Side-chain edits in an antibody Fv modelled against a LAMTOR5-like protein

The target is the ragulator complex protein LAMTOR5-like from Comatulida, possibly a single domain of it.

Target sequence (residues unprefixed): MEGELDIQLDKTMNAPGVTGVICTDQQGLCLGVKGESLSQSAGLVTGLAQQAALLSSDGSKVPVVCLEYEKGNILIKSEKGVSMAVRKVKL

Starting Fv (heavy chain H: and light chain L:, each numbered sequentially): VH: EVQLVQSGAEVKKPGESLKISCKGSGYTFTDSYIGWVRQMPGKGLEWMGVINVRYGVTRYSPSFQGQVTISADKSISTAYLQWSSLKASDTAMYYCARDGLNNPPYNLNSGLDVWGKGTTVTVSS VL: QSVLTQPPSASGTPGQRVTISCSGSSSNIGLNLEYWYQQLPGTAPKLFIYRANKRPSGVPDRFSGSKSGTSASLAISGLRSEDEADYYCAARDLFSAGDVFGTGTKVTVL

Predicted structure:
């Protein structure tokens, strides 16, 4: 795992309510994971991001995907072929 | 011209180690995924696994997890498939192939778009 | 990990249309785009169809792909003797995030 990626994942883990984070590539490979394990979901994270991109009329941008639950959410953001999913709890 | 050049045929005995190579040219090798495919004599294609060359991250088919090692050397644009202890059942043709690029757009399930010519591995006592 | 099922063989005379089926599941063909490979005897496979119905440069337009539900199909119109080969479908399995190959279909030109 690249040192800059590891630093970014640690920063994300420090945000309020964040319990887990994963970074994936275009093929669903896990590039790094912190906190509550999302590693078994790497392919699904990438798959959701890729399907969401099909809804955008501007094919160069991927929407932010929010999966809302009663006790928290999962946010999926993508940029330049890398997806990051952040698990958060409601405070 | 985008090419993948594989190392030559190998004849080995059970228990020996082996590392075969796949050298990419004509494109930025670190932008790519390299996959490995086995074809046993007279049989179909079997996906073995893949490496994201930029990050060195691998994924294996469950059938091959723990049986082989996939790696890459970015400085010489080369991917590798390696066995620590060959078995007679490893006798097969092994292909490397480019499994897409790390660049957008996201709707690219392009498949294995560039193939090496294969490396024949024969393991016999 | 599931296997994509293809008929073991298909045949036709020159000029005919031959269709090869590929049966999968909701986790691969149903939710993803499939691709097709041609393997001529003694050679490496070659990508013939990607993203269900797209052809790479250099693949004749008499080759076409289609998808319905969890099944995919490759059609060869105007069959020629050089089309005699093995054909494999493939797709990414959503749950394993790995590729799945079909069992292969040998096309014979009579």
């Amino acid at each position: 795992m690249e040192g800059e990626l590891d630093i970014q994942l640690d920063k994300t883990m420090n945000a309020p309510g964040v319990t887990g984070v994963i970074c994936t590539d275009q093929q669903g490979l896990c590039l790094g994971v912190k906190g509550e394990s999302l590693s078994q979901s790497a392919g699904l994270v990438t798959g959701l991001a890729q399907q969401a991109a099909l809804l955008s009329s501007d094919g160069s941008k991927v929407p932010v995907v929010c999966l809302e639950y009663e006790k928290g959410n999962i946010l999926i953001k993508s940029e330049k072929g890398v997806s990051m999913a952040v698990r958060k709890v409601k405070l | 011209e985008v090419q993948l050049v594989q190392s030559g045929a190998e004849v080995k005995k059970p228990g020996e180690s082996l590392k075969i190579s796949c050298k990419g040219s004509g494109y930025t090798f670190t932008d790519s995924y390299i996959g490995w495919v086995r074809q046993m004599p007279g049989k179909g294609l079997e996906w073995m696994g893949v490496i994201n060359v930029r990050y060195g991250v691998t994924r294996y088919s469950p059938s091959f997890q723990g049986q082989v090692t996939i790696s890459a050397d970015k400085s010489i644009s080369t991917a590798y498939l390696q066995w620590s202890s060959l078995k007679a059942s490893d006798t097969a043709m092994y292909y490397c192939a480019r499994d897409g690029l790390n660049n957008p757009p996201y709707n690219l399930n392009s498949g294995l778009d560039v193939w090496g010519k294969g490396t024949t591995v024969t393991v016999s006592s | 990990q599931s296997v994509l099922t293809q008929p073991p063989s298909a045949s036709g005379t020159p000029g005919q249309r031959v269709t090869i089926s590929c049966s999968g599941s909701s986790s691969n063909i149903g939710l993803n785009l499939e691709y097709w490979y041609q393997q001529l005897p003694g050679t490496a496979p070659k990508l013939f169809i990607y993203r269900a119905n797209k052809r790479p440069s250099g693949v004749p337009d008499r080759f076409s792909g289609s998808k319905s539900g969890t099944s995919a199909s490759l059609a060869i119109s105007g069959l020629r003797s050089e089309d005699e080969a093995d054909y494999y479908c493939a797709a990414r399995d959503l749950f394993s995030a790995g590729d799945v190959f079909g069992t292969g279909t040998k096309v014979t030109v009579l």

All structures and binding effects described here are computed, and only experiments could confirm them.

The first variant combines D to S at position H:99, G to P at H:100 and L to F at L:31, and is predicted to stabilize the complex. H:99 now hydrogen-bonds to Q27 through its side chain instead of its backbone, while H:P100 grazes Q26. L:F31 lies against helix residues G47 and Q51 and makes a backbone hydrogen bond to Q51, which the leucine only brushed. An aromatic ring plausibly suits the flat surface over a glycine, though the edits share the credit. This variant becomes the current lead.

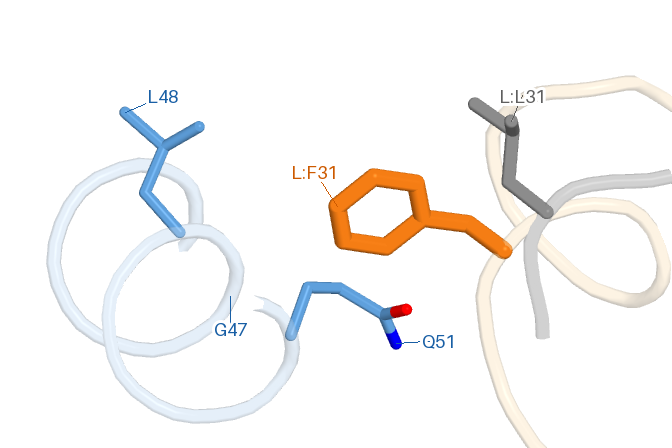
L to F at L:31 beside G47, L48 and Q51, with the old side chain gray, the new one orange and target residues blue. Only one of the repeated predictions is pictured each time, with dashes for its possible hydrogen bonds; the text goes by what most predictions agree on, which may be fewer bonds.

Changing L to M at H:101, L to G at L:33 and R to H at L:92 is also predicted to stabilize the complex. The clearest difference lies at L:92 in CDR-L3, where histidine gives up arginine's hydrogen bond to Q50, stays against Q27 and bonds to its backbone. A compact polar ring may fit this loop better. H:101 remains marginal and L:33 makes no lasting contact. All three edits are carried forward.

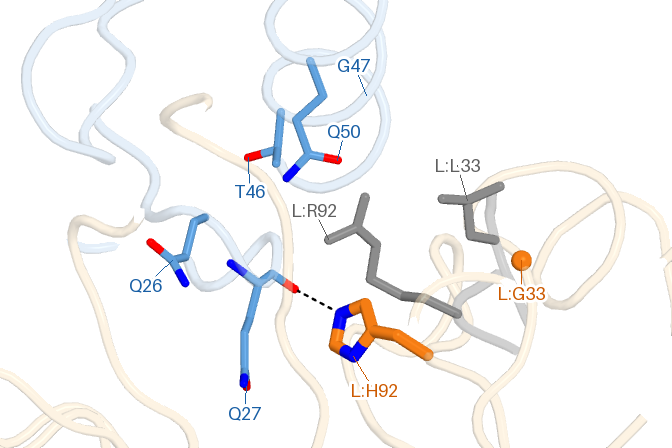
R to H at L:92 and L to G at L:33, with Q26, Q27, T46, G47 and Q50.

With L to Q at H:108, predicted stability is essentially unchanged. Leucine in this CDR-H3 position rests on Q50, whereas glutamine only skims it. That packing seems dispensable here, and the current lead is kept.

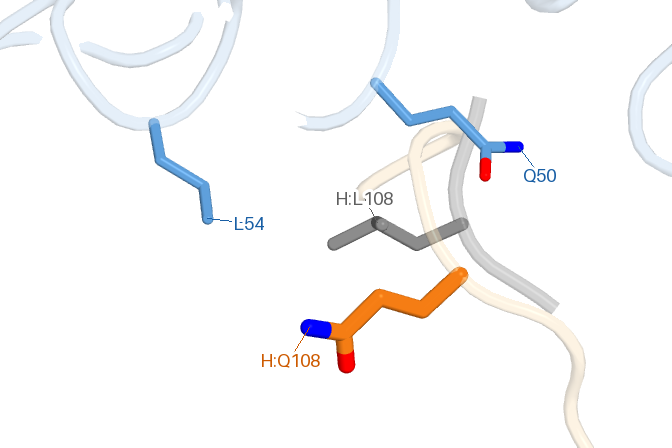
L to Q at H:108, with Q50 and L54.

The single edit Y to D at H:33 is predicted to destabilize the complex greatly. This CDR-H1 tyrosine hydrogen-bonds to D25 and covers D25, Q26, Q27 and L29. Aspartate loses these interactions and brings a negative charge close to D25, so lost packing and repulsion probably act together. The tyrosine stays.

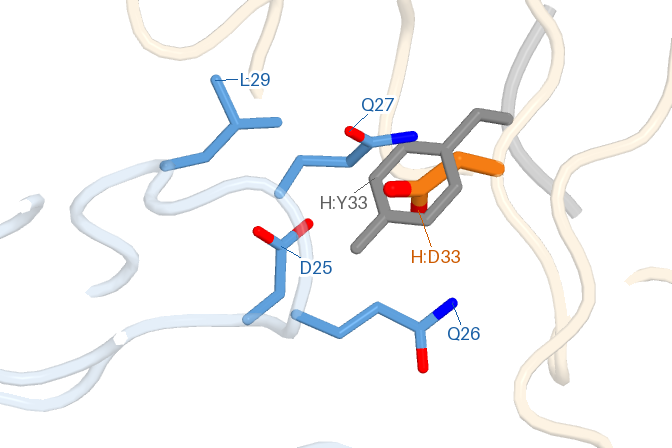
Y to D at H:33, with D25, Q26, Q27 and L29.

Pairing N to E at H:52 with N to L at H:107 is predicted to be strongly destabilizing. In the current lead, H:N52 in CDR-H2 hydrogen-bonds to D25, and H:N107 lies against Q50 and bonds to it through the backbone. The variant cannot be placed reliably on the target, so its contacts are unknown. Another acid near D25 is a plausible cause, but the edits are not separated, and both are dropped.

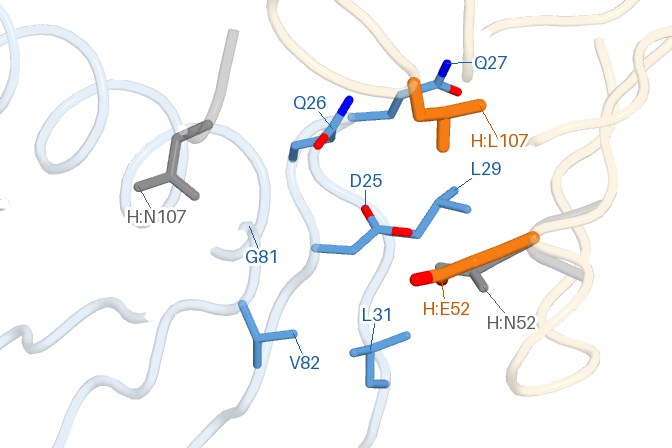
N to L at H:107 and N to E at H:52, laid onto the earlier design's pose, with D25, Q26, Q27, L29, L31, G81 and V82.

Together, R to M at H:59, N to E at H:107 and A to T at L:97 are predicted to destabilize the complex. Methionine preserves the packing on L29, but H:E107 loses hold of Q50 and L:T97 no longer rests on G28. The branched threonine may fit poorly where alanine approached the target backbone, although the altered charges could also matter. None is retained.

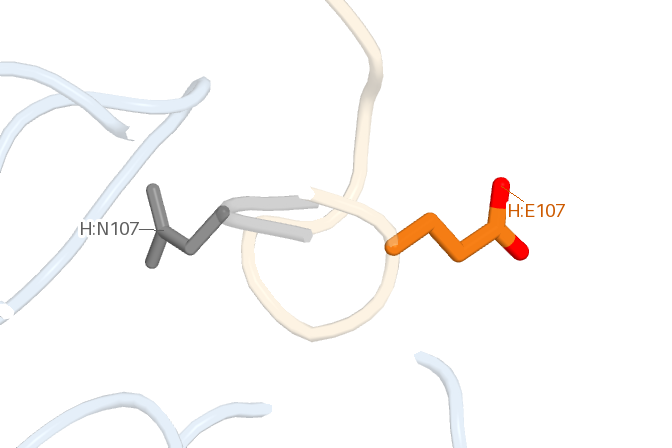
N to E at H:107, with the old binder laid onto the new pose and no target residue near enough to draw.

Little change in stability is predicted for P to K at H:100, N to T at H:107 and L to R at H:108. None of the new residues holds a contact, so the light touch on Q26 and the interactions with Q50 disappear. H:P105 instead meets K80 and G81, and H:S99 bonds to Q27, perhaps in compensation. Losing the H:107 contact therefore need not be costly in itself. The current lead stands.

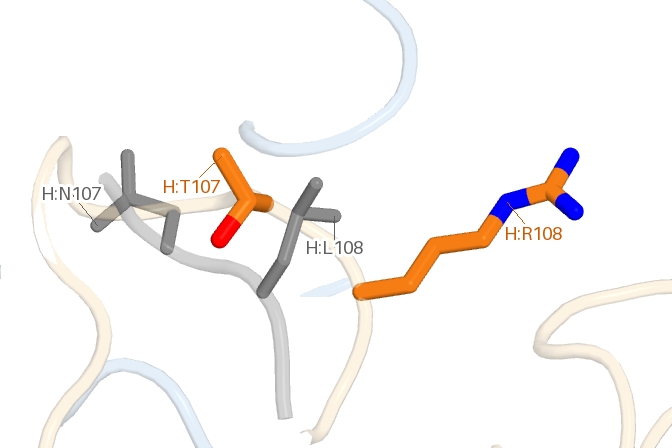
N to T at H:107 and L to R at H:108, with the old binder laid onto the new pose and no target residue within drawing range.

A variant with Y to H at H:55, R to Y at H:59 and L to F at L:94 is predicted to destabilize the complex severely. H:H55 keeps L31 but loses the tyrosine's packing on E2, while H:Y59 still meets L29. L:F94 spreads from G43 onto T46 and G47, so wider contact does not ensure improvement. Reduced cover at H:55 or crowding by the new rings could be responsible. The set is discarded.

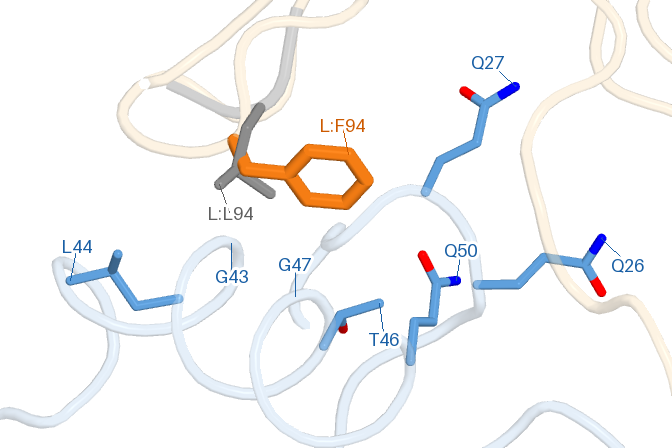
L to F at L:94, with Q26, Q27, G43, L44, T46, G47 and Q50.

The edits N to L at H:102, L to I at H:108 and N to Q at H:109 leave predicted stability about where it was. H:102 still only grazes Q26, and isoleucine loses the packing on Q50. The longer amide of H:Q109 reaches the Q26 backbone with a hydrogen bond, possibly offsetting that loss. The current lead is unchanged.

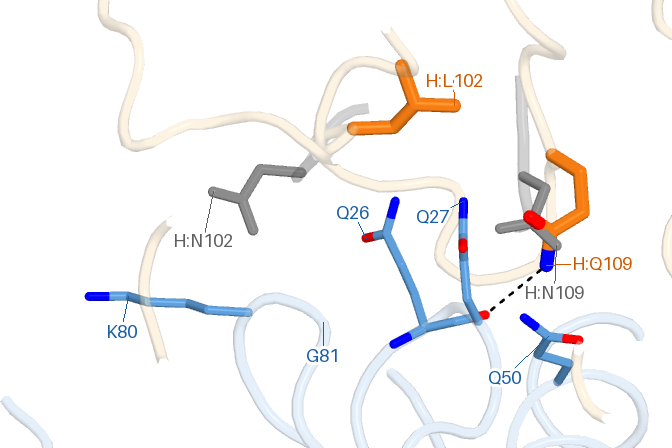
N to Q at H:109 and N to L at H:102, with Q26, Q27, Q50, K80 and G81.

On its own, Y to P at H:106 is predicted to stabilize the complex. Tyrosine lay against S60 in a target loop, whereas proline settles on helix residue Q50, and H:Y55 additionally reaches L5. Proline restricts the backbone and offers a compact nonpolar ring, which may hold CDR-H3 in a shape suited to the helix. This variant becomes the current lead.

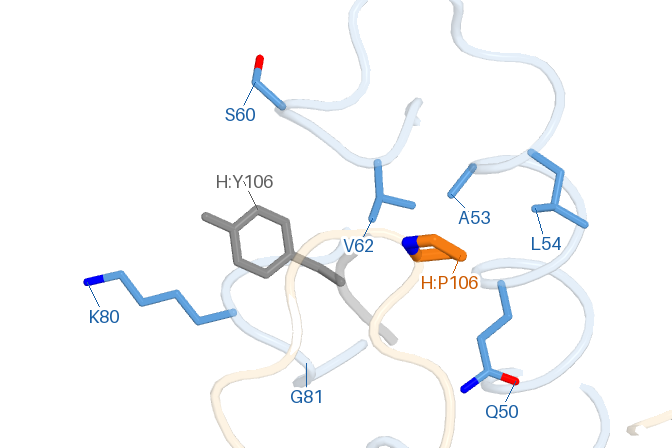
Y to P at H:106, with Q50, A53, L54, S60, V62, K80 and G81.

Combining L to Q at H:108, S to D at H:110 and A to G at L:52 is predicted to destabilize the complex markedly. H:108 again loosens its contact with Q50, while the other positions have no persistent target contact before or after. H:Y55 loses L5, and L:L94 shifts from Q27 and T46 to L44. An indirect change in loop shape is possible, but the contacts do not identify the cause. The edits are rejected.

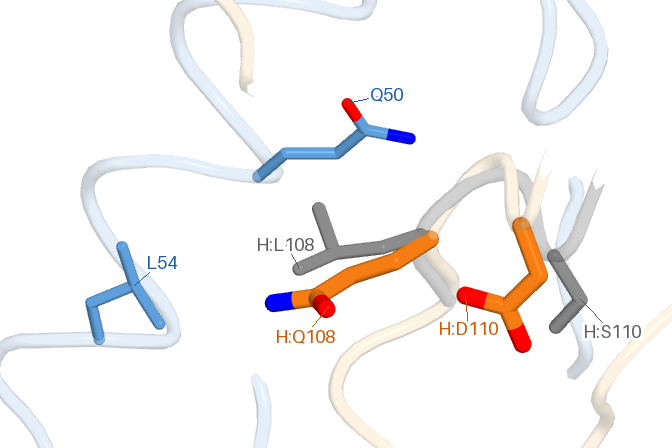
L to Q at H:108 and S to D at H:110, with Q50 and L54.

A large destabilization is predicted for N to W at H:103 with N to G at H:109. The asparagines only brushed Q26 and Q27, respectively, and neither replacement engages the target. Despite new contacts elsewhere, H:P106 leaves Q50, H:P100 loses its backbone bond to Q26, and H:Y55 loses L5. A bulky ring and a flexible glycine may together rearrange CDR-H3. Both asparagines are kept.

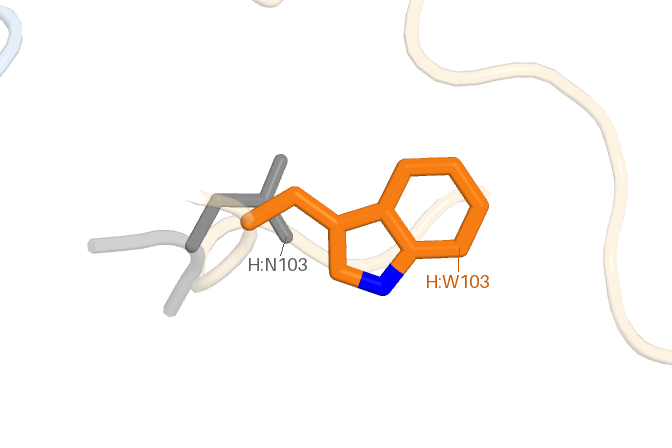
N to W at H:103, with the old binder laid onto the new pose and no target residue close enough to show.

Tried alone in the current lead, L to Q at H:108 is predicted to destabilize the complex. Leucine's packing on Q50 gives way to glancing contacts with Q26, Q50 and L54. Since the same edit was neutral earlier, the leucine may matter more once H:P106 shares this surface. It remains in place.

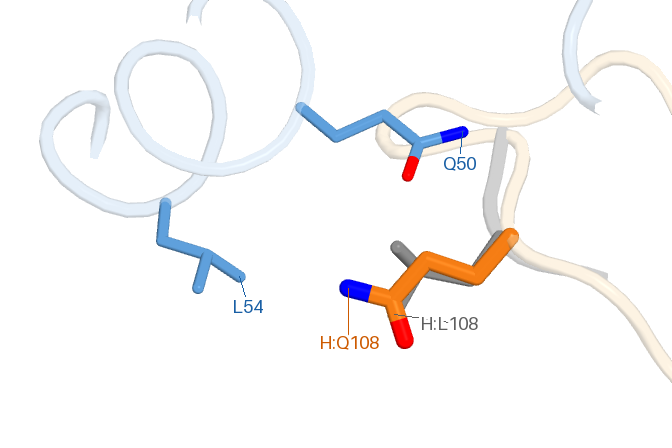
L to Q at H:108, shown beside Q50 and L54.

The combination of N to R at H:52, F to Q at L:31 and A to N at L:97 is predicted to destabilize the complex greatly. These positions previously bonded to D25, covered G47 and skimmed Q27 to L29, respectively, but the variant has no trustworthy modelled placement. Arginine complements D25 in charge yet may be too long for the site. The light-chain edits could equally contribute, and all three are dropped.

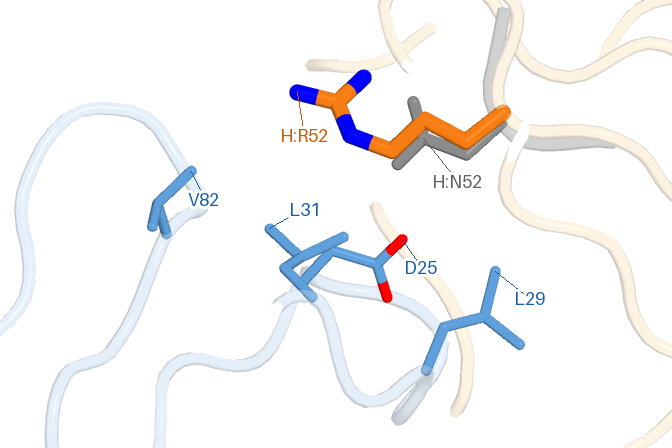
N to R at H:52, laid onto the earlier design's pose, with D25, L29, L31 and V82.

Changing P to N at H:105 and H to Y at L:92 is predicted to be strongly destabilizing. L:Y92 preserves both the packing on Q27 and the bond to its backbone. H:N105, however, loses proline's contacts with S60 and V62, and H:N107 leaves G81. This points toward the loss of a rigid, nonpolar residue, without excluding a cost from the larger tyrosine. The current lead is retained.

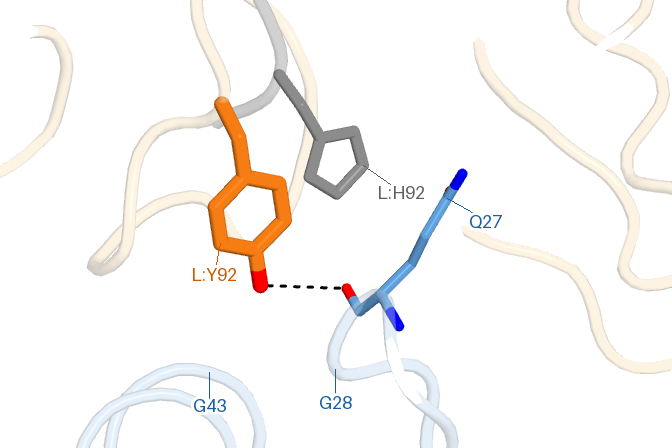
H to Y at L:92, with Q27, G28 and G43.

With P to Y at H:104 and G to R at L:98, the variant is predicted to stabilize the complex. Neither position holds a target contact before or after. The backbone hydrogen bond to Q26 passes from H:P100 to H:N102, and L:A97 settles on G28. The benefit may come from loop shape, though the contacts leave it largely unexplained. Both edits are carried forward.

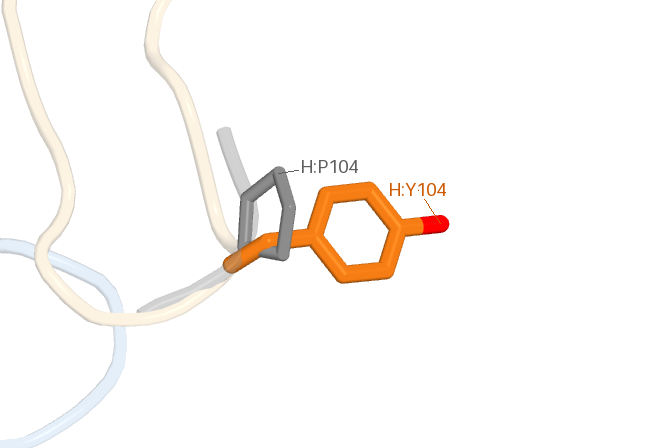
P to Y at H:104, with no target residue near enough to be drawn.

This variant is the best overall, with a confidently modelled interface and much greater predicted stability than the starting complex. It carries H:S99, H:P100, H:M101, H:Y104, H:P106, L:F31, L:G33, L:H92 and L:R98.

Final sequence: VH: EVQLVQSGAEVKKPGESLKISCKGSGYTFTDSYIGWVRQMPGKGLEWMGVINVRYGVTRYSPSFQGQVTISADKSISTAYLQWSSLKASDTAMYYCARSPMNNYPPNLNSGLDVWGKGTTVTVSS VL: QSVLTQPPSASGTPGQRVTISCSGSSSNIGFNGEYWYQQLPGTAPKLFIYRANKRPSGVPDRFSGSKSGTSASLAISGLRSEDEADYYCAAHDLFSARDVFGTGTKVTVL

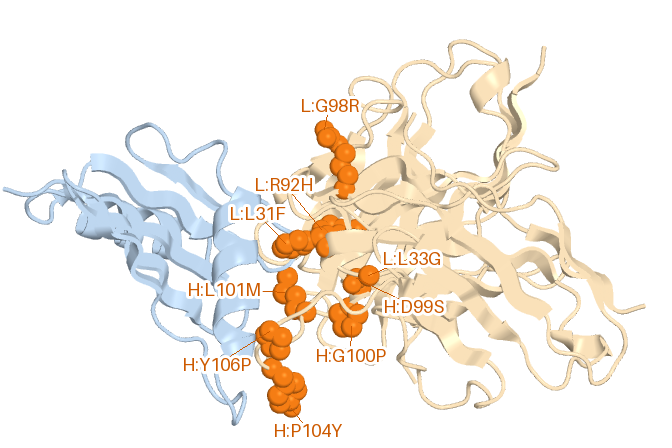
The whole final complex, with the target pale blue, the binder pale orange and side chains that differ from the start as orange spheres.

Against this target, the predictions favor a binder that grips the loop from D25 to L29 with neutral hydrogen-bonding groups. That means an aromatic donor at H:33 and a short amide at H:52 for D25, and a polar ring at L:92 for the Q27 backbone. Around these, they favor nonpolar cover: H:Y55 over M1, L5 and L31, H:V57 over L29 and L31, a small L:A97 against G28, and L:L94 and L:F95 along the helix near G43. In CDR-H3 they favor proline at H:105 against G59 to V62, proline at H:106 against Q50 and L54, and leucine at H:108 on Q50.

The clearest thing to avoid is an acid in place of H:Y33 beside D25. On the less certain evidence of combined edits, the predictions also disfavor long charged residues at H:52, a smaller ring at H:55, larger side chains at L:97, and changes that loosen or crowd CDR-H3, even at positions that scarcely meet the target.